Client: The target is the DUF7718 domain-containing protein from Natrialbaceae, with this sequence: MKRSFELSEYAGRPYHLVIRGEPDLTDPDEFAVTVYYNDPERGSSIPVARIDTDHGQSHLDKLFLEDAPKEWMDIDLWDAVDYLIDHHPEYARKHRDLTER

The starting nanobody, numbered sequentially along its chain, is: QVQLQESGGGLVQAGGSLRLSCAASGRTFVIFLFGWYRQAPGKERELVATISRGGGTNYADSVRGRFTIARDNAKNTVYLQMNSLNPEDTAVYYCNAFILDGETKDFNAYWGQGTQVTVSS

Predicted starting complex, target first:
């Protein structure tokens, strides 16, 4: 099951959050929460950060950094949602700073 | 079922202030994100401000420094303090919330019916 919504606009760039959970969002066995923006020039979605369960334990991927190591967390879907909502302005700012060089 | 009710809209002169409120009511639920949106005639709805469960805030560039979003978790209420209003702020303002419903176990977006804000010059 999948849900998405707009978070904020930073420097003219709207950021979104997408939630995926299997089999559903109420008590998922597996989940992913991704912050992304759409790049109209490339016609694609650009992920900035994700918390997911793909490697058997929840972890944060800071996708705005090249080769950042996974940050392992004890976190459920709903705390992951809160975490990314709260931290996405910092990630968006840092991503913009790195790509505008 | 969860319901959102806005209040506090009205007519105000340019340079004035208004405070909007939006209260969530219903049975057991968790509110992850409150937001205020606005829609002026002939325009698309735009994000004004958000506040997360942890208190993190974000603002549209057009309102940053003039508007303040705050929430009262005990009352399940979000506020939008609007200062230094100008005619371009005239719109219907909508409360939005992303809520986990404790009865249905669904995570969904909920919208209020809107409250008119009119700023005269």
């Amino acid at each position: 099951m999948k849900r998405s919504f707009e978070l904020s606009e930073y420097a003219g760039r709207p950021y979104h959050l997408v939630i995926r959970g299997e089999p559903d969002l109420t008590d998922p066995d597996e989940f992913a929460v991704t912050v992304y923006y759409n790049d109209p020039e490339r016609g694609s979605s650009i992920p900035v950060a994700r918390i997911d369960t793909d490697h058997g334990q929840s972890h944060l991927d800071k996708l705005f950094l090249e080769d950042a190591p996974k940050e392992w967390m004890d976190i459920d879907l709903w705390d992951a949602v809160d975490y990314l909502i709260d931290h996405h302005p910092e990630y968006a700012r840092k991503h913009r700073d790195l790509t505008e060089r | 079922q969860v319901q959102l009710q806005e209040s506090g809209g009205g007519l105000v002169q340019a340079g004035g202030s208004l405070r909007l409120s939006c209260a969530a009511s219903g049975r057991t639920f968790v509110i992850f994100l409150f937001g205020w949106y606005r829609q002026a005639p002939g325009k698309e709805r735009e994000l004004v401000a958000t506040i997360s469960r942890g208190g993190g805030t974000n603002y549209a560039d057009s309102v940053r420094g003039r508007f303040t979003i705050a929430r009262d978790n005990a009352k399940n209420t979000v506020y939008l303090q609007m200062n230094s209003l100008n005619p371009e702020d005239t719109a219907v303002y909508y409360c939005n919330a992303f809520i986990l419903d404790g009865e249905t176990k669904d995570f969904n977006a909920y919208w209020g019916q809107g409250t008119q804000v009119t700023v005269s010059s």

Consultant: All the structures and binding effects here are computed predictions, not measurements.

Client: The first step is L33D/D106H. In CDR1, L33 rests against the target's F5 and I85, while D106 in CDR3 has no regular partner. Would this variant be preferred over the starting design?

Consultant: No, the starting design is predicted to bind better and stays as the current lead. The variant has no reliable placement on the target. Putting a charge against hydrophobic side chains is a plausible cause, though D106H may contribute.

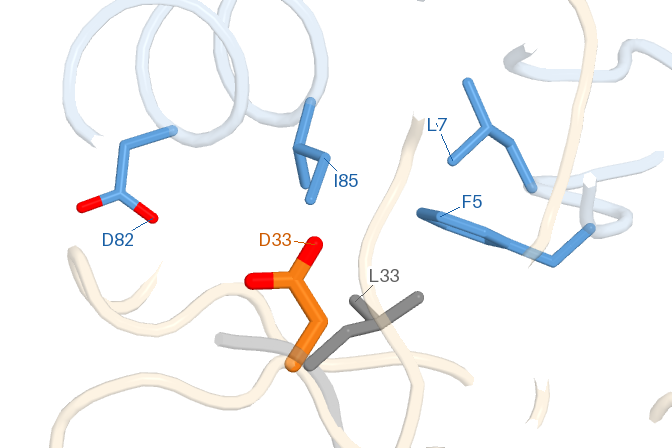
L33D, overlaid on the earlier pose near target F5, L7 and I85, with the old side chain gray, the new one orange and the target's residues blue. The close-ups each come from a single predicted structure, whose polar contacts are dashed; only those that persist from model to model count as bonds in the text.

Client: N58 in CDR2 lies against the target's strand residue S8. A quick check on N58S: gain, loss or wash?

Consultant: A predicted wash, so the current lead stands. Serine only grazes target L7, S8 and H88. It is polar like asparagine but shorter, and apparently gives up little while adding little.

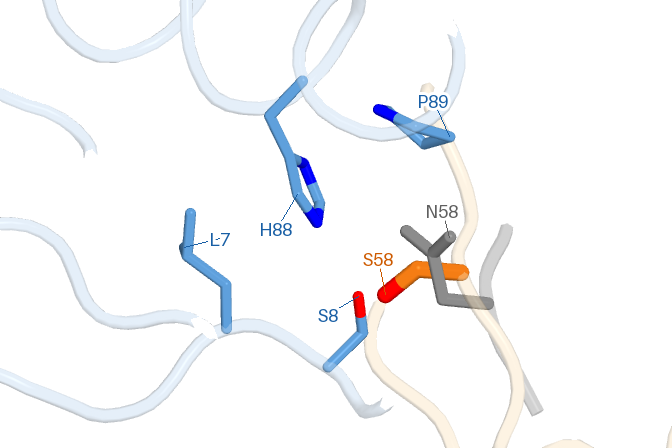
N58S with target L7, S8, H88 and P89.

Client: F32 in CDR1 contacts target W78 and D82. F107 in CDR3 sits against target F5, I19 and W78, and makes a backbone hydrogen bond to R3. Is F32D/F107E a weaker or stronger partner?

Consultant: Much weaker, the prediction says, and we drop it. No dependable pose emerges. Both substitutions put carboxylates where aromatic rings covered hydrophobic surface, and D32 could also repel target D82. Their shares of the damage can't be separated.

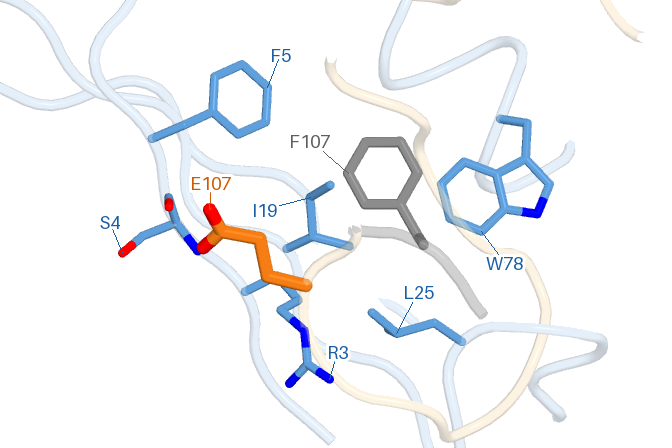
F107E, overlaid on the earlier pose near target R3, F5, I19 and W78.

Client: N108 in CDR3 only brushes the target's R3. Would N108R make the binder better?

Consultant: Probably not; predicted binding looks unchanged, so we keep asparagine. Arginine finds no lasting partner, and the binder's S52 and N58 lose their packing on target I85 and S8. The position seems too peripheral to matter much.

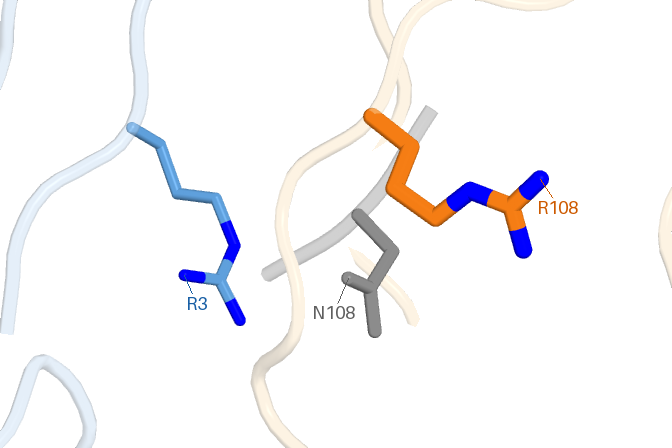
N108R with target R3.

Client: S52 in CDR2 touches target I85 and hydrogen-bonds to D86, both in a helix. The binder's D106 still has no steady partner. Is S52R/D106F a gain or a loss, in your view?

Consultant: A predicted loss, and it is set aside. The variant's position on the target is uncertain. Arginine might seem to suit an aspartate, but it may be too long for a place where serine already reaches. D106F could also be responsible.

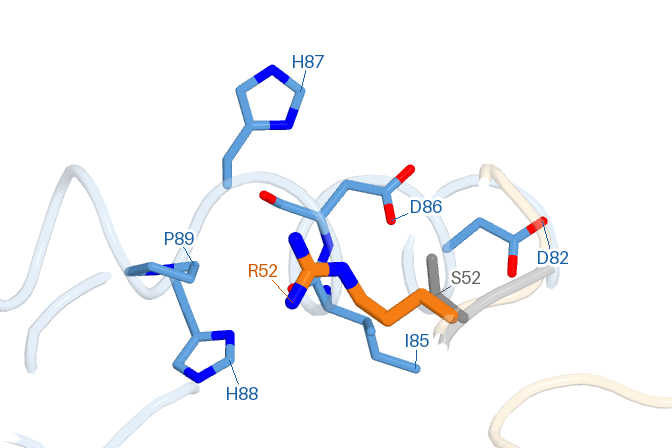
S52R, overlaid on the earlier pose near target D82, I85 and D86.

Client: R53 in CDR2 forms salt bridges with target D79 and D82, and also leans on D82. Would R53Y be preferred over the current lead?

Consultant: No, the current lead is expected to bind better. With tyrosine, the complex has no trustworthy arrangement. A neutral ring can't balance these acidic residues as arginine does, which probably explains the loss.

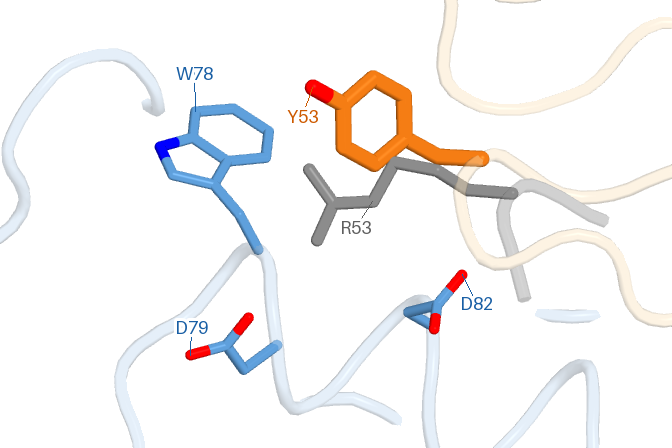
R53Y with target W78, D79 and D82.

Client: And R53P, at that same salt-bridging arginine: gain, loss or wash?

Consultant: A large predicted loss, so arginine stays. Again no convincing pose appears. Proline also removes the charge, and it restricts the backbone and lacks an amide hydrogen, so it may distort CDR2 as well.

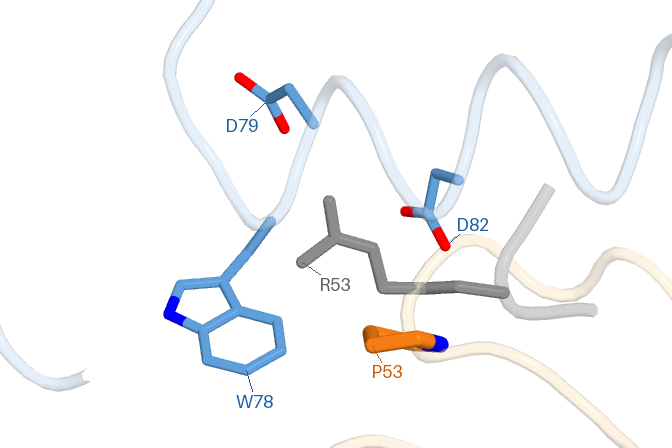
R53P with target W78, D79 and D82.

Client: G56 in CDR2 makes only glancing contact with target D86. Is G56Y a weaker or stronger partner?

Consultant: Apparently neither in the prediction, so it isn't kept. Tyrosine settles against target P89, and the binder's F32 picks up V81, but its S52 loses I85. There seems to be room for a side chain here, with the gains and losses roughly cancelling.

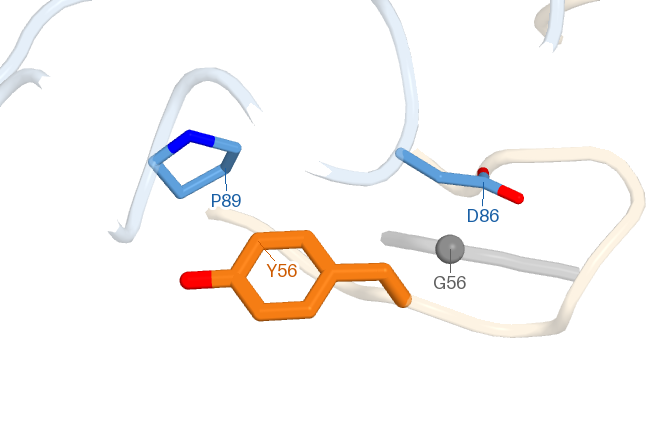
G56Y with target D86 and P89.

Client: Back to the binder's F107, with its ring against target F5, I19 and W78 and its backbone bond to R3. Would F107Q make the binder better?

Consultant: Probably not; predicted binding looks far worse, and we discard it. The model can't place this variant with confidence. Glutamine is uncharged and is the only substitution, which suggests that losing the hydrophobic ring is enough to undermine the interface.

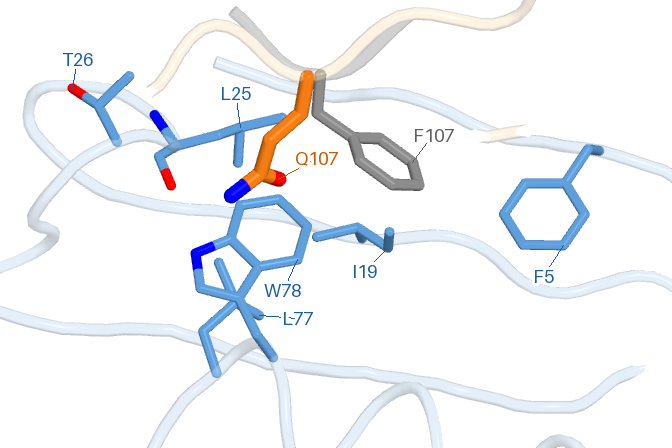
F107Q, overlaid on the earlier pose near target F5, I19, L25 and W78.

Client: What about F107Y, replacing the same ring among target F5, I19 and W78? Would you call it a gain or a loss?

Consultant: A predicted gain, and it becomes the current lead. Tyrosine keeps target F5 and I19 and reaches L25, L77 and V81, although the W78 contact and R3 bond drop away. The binder's V30 now meets W78, and its F32 adds V81 and I85. Unlike glutamine or glutamate, tyrosine preserves the ring, and it seems to fit the hydrophobic patch between strands and helix more fully.

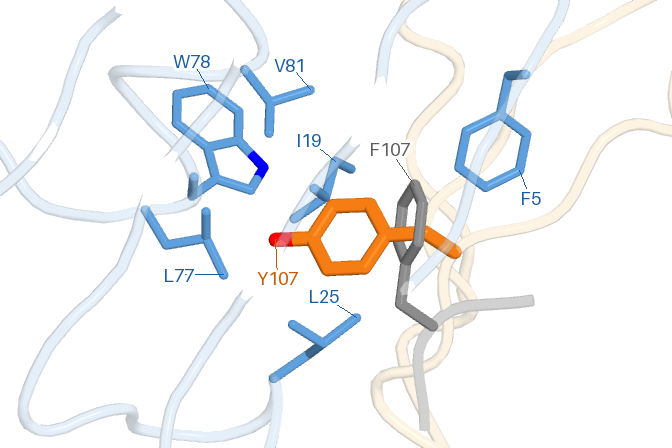
F107Y with target F5, I19, L25, L77 and V81.

Client: In that design, G56 still just skims target D86. Would G56T be preferred over the current lead?

Consultant: Yes, it is predicted to bind better, and we carry it forward. Threonine hydrogen-bonds to both the side chain and backbone of target D86 and rests on P89, while the binder's F98 loses a contact with V81. Tyrosine reached P89 too, so the likely advantage is a hydroxyl held close enough to the backbone to engage D86.

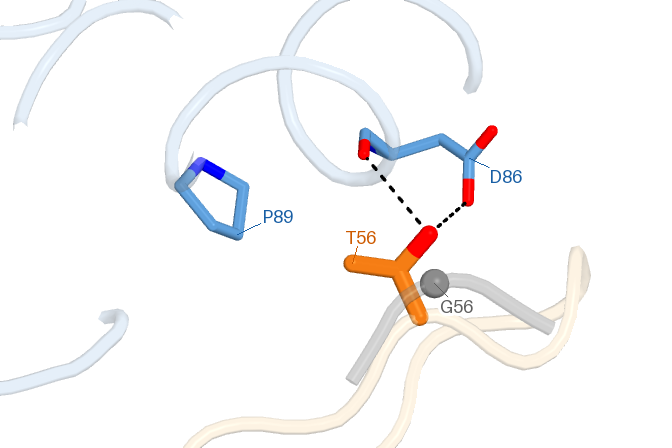
G56T with target D86 and P89.

Client: F98 in CDR3 now nestles against target F5, L17, I19 and I85. F98W: gain, loss or wash?

Consultant: A heavy predicted loss, so the current lead holds. The binder shifts, leaving tryptophan on target R3 and F5. Its Y107 gains R3 and W78, but V30 loses W78, and F32 loses D82 and I85. The larger ring probably doesn't fit and pries CDR1 away from the helix.

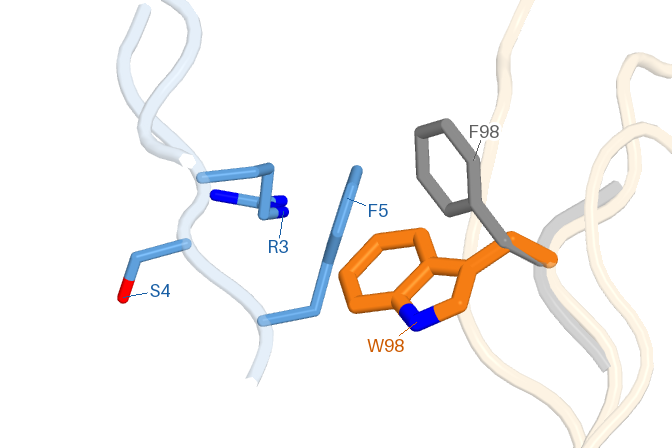
F98W near target R3, S4 and F5, with the old binder overlaid on the new pose.

Client: Take that F98 again, against target F5, L17, I19 and I85, along with K105 in CDR3, which touches the target's loop residue T26. Is F98L/K105R a weaker or stronger partner?

Consultant: Stronger, by the prediction, and both substitutions enter the current lead. Leucine contacts only target F5, arginine stays on T26, and the binder's L100 gains packing on W78. A smaller residue at 98 may let CDR3 settle better, which would fit the tryptophan result. But the contacts don't clearly explain the gain, and neither substitution can be credited alone.

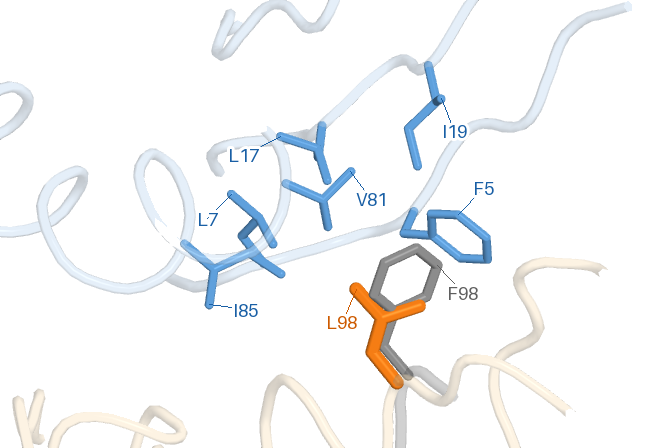
F98L with target F5, L17, I19 and I85.

Client: The binder's L33 now lies against target L7 and I85, and its N108 grazes F5. Would L33M/N108F make the binder better?

Consultant: Probably not; the predicted binding is about the same, and neither is adopted. Methionine keeps target L7 and I85, and phenylalanine still hardly reaches F5. One flexible hydrophobic chain seems to stand in for another at 33, while 108 remains at the margin.

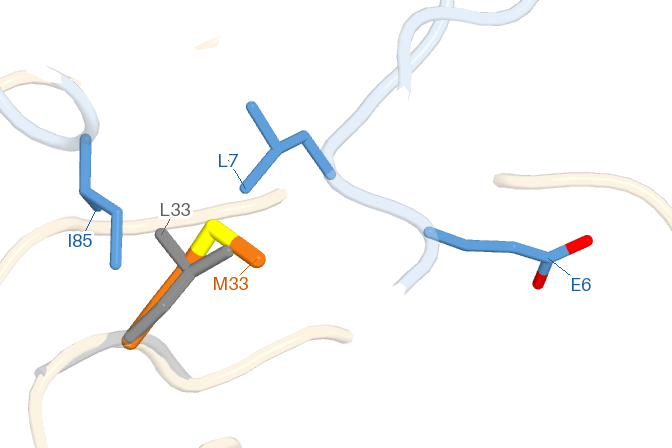
L33M with target E6, L7 and I85.

Client: G54 in CDR2 is in faint contact with target D86. Do you see G54E as a gain or a loss?

Consultant: Seemingly neither, a predicted wash, so glycine remains. Glutamate lies against target D86 but brings its negative charge near D82, and the binder's T56 loses its bond to the D86 backbone. Any benefit from added contact may be offset by those costs.

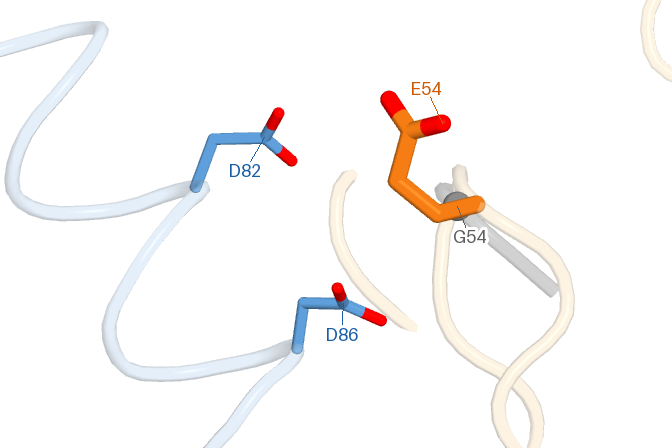
G54E with target D82 and D86.

Client: In the current lead, N58 hydrogen-bonds to the backbone of target E9. Would N58T be preferred?

Consultant: Yes, it is predicted to bind better, and it is kept. Threonine gives up that bond and fits against target S8 and P89. In the binder's framework, Y37 gains a hydrogen bond and R45 a salt bridge, both to target E6. Serine made no difference earlier, so threonine's extra methyl may supply useful packing, though the surrounding design has changed since then.

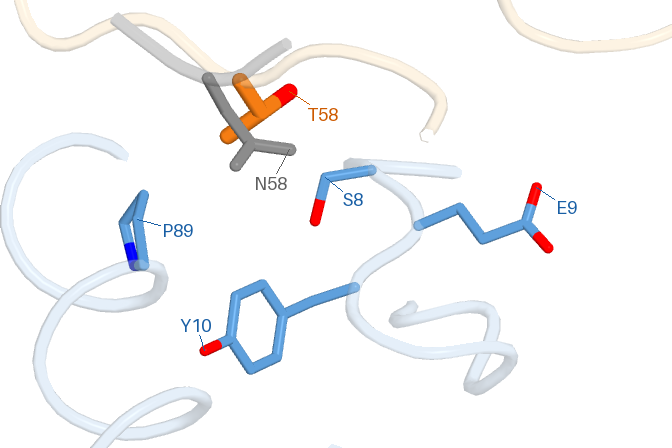
N58T with target S8, E9 and P89.

Client: Which design comes out best overall?

Consultant: The one carrying G56T/N58T/F98L/K105R/F107Y. It is predicted to bind far better than the start, with a confidently modelled interface. Its sequence is: QVQLQESGGGLVQAGGSLRLSCAASGRTFVIFLFGWYRQAPGKERELVATISRGGTTTYADSVRGRFTIARDNAKNTVYLQMNSLNPEDTAVYYCNALILDGETRDYNAYWGQGTQVTVSS

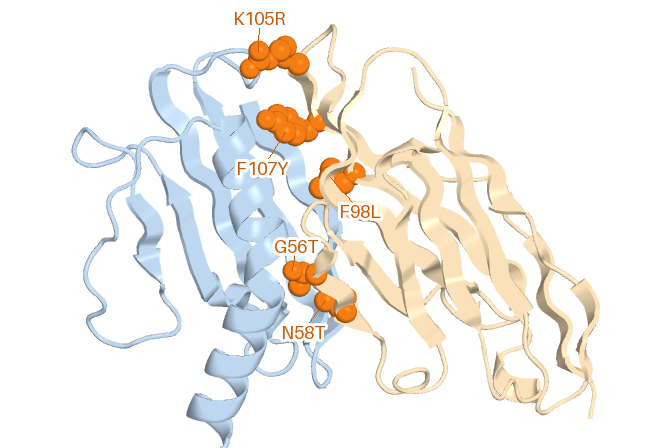
The whole final complex, with the target pale blue, the binder pale orange and the side chains that differ from the start as orange spheres.

Client: So what does this target want from a binder?

Consultant: The predictions favor hydrophobic cover across its strands and helix. Binder position 107 needs an aromatic ring, with tyrosine the best tried, against target F5, I19, L25, L77 and V81. The binder's V30, F32 and L100 cover target W78, leucine or methionine at 33 meets L7 and I85, and leucine at 98, adopted together with R105, rests on F5.

Around target D86, P89 and S8, they favor small hydroxyl side chains: serine at binder position 52 and threonine at 56 and 58. Arginine is preferred at 53, although in the final model it lies against target W78 without its earlier salt bridges. At the edges, the binder's Y37 and R45 pair with target E6, and its D106 with R3.

The predictions argue against glutamine at 107, tryptophan at 98, and tyrosine or proline at 53. Acidic residues at 32, 33 or 107 and arginine at 52 also look unfavorable, though each appears only alongside another substitution. The larger side chains tried at 54 and 108 bring no predicted benefit.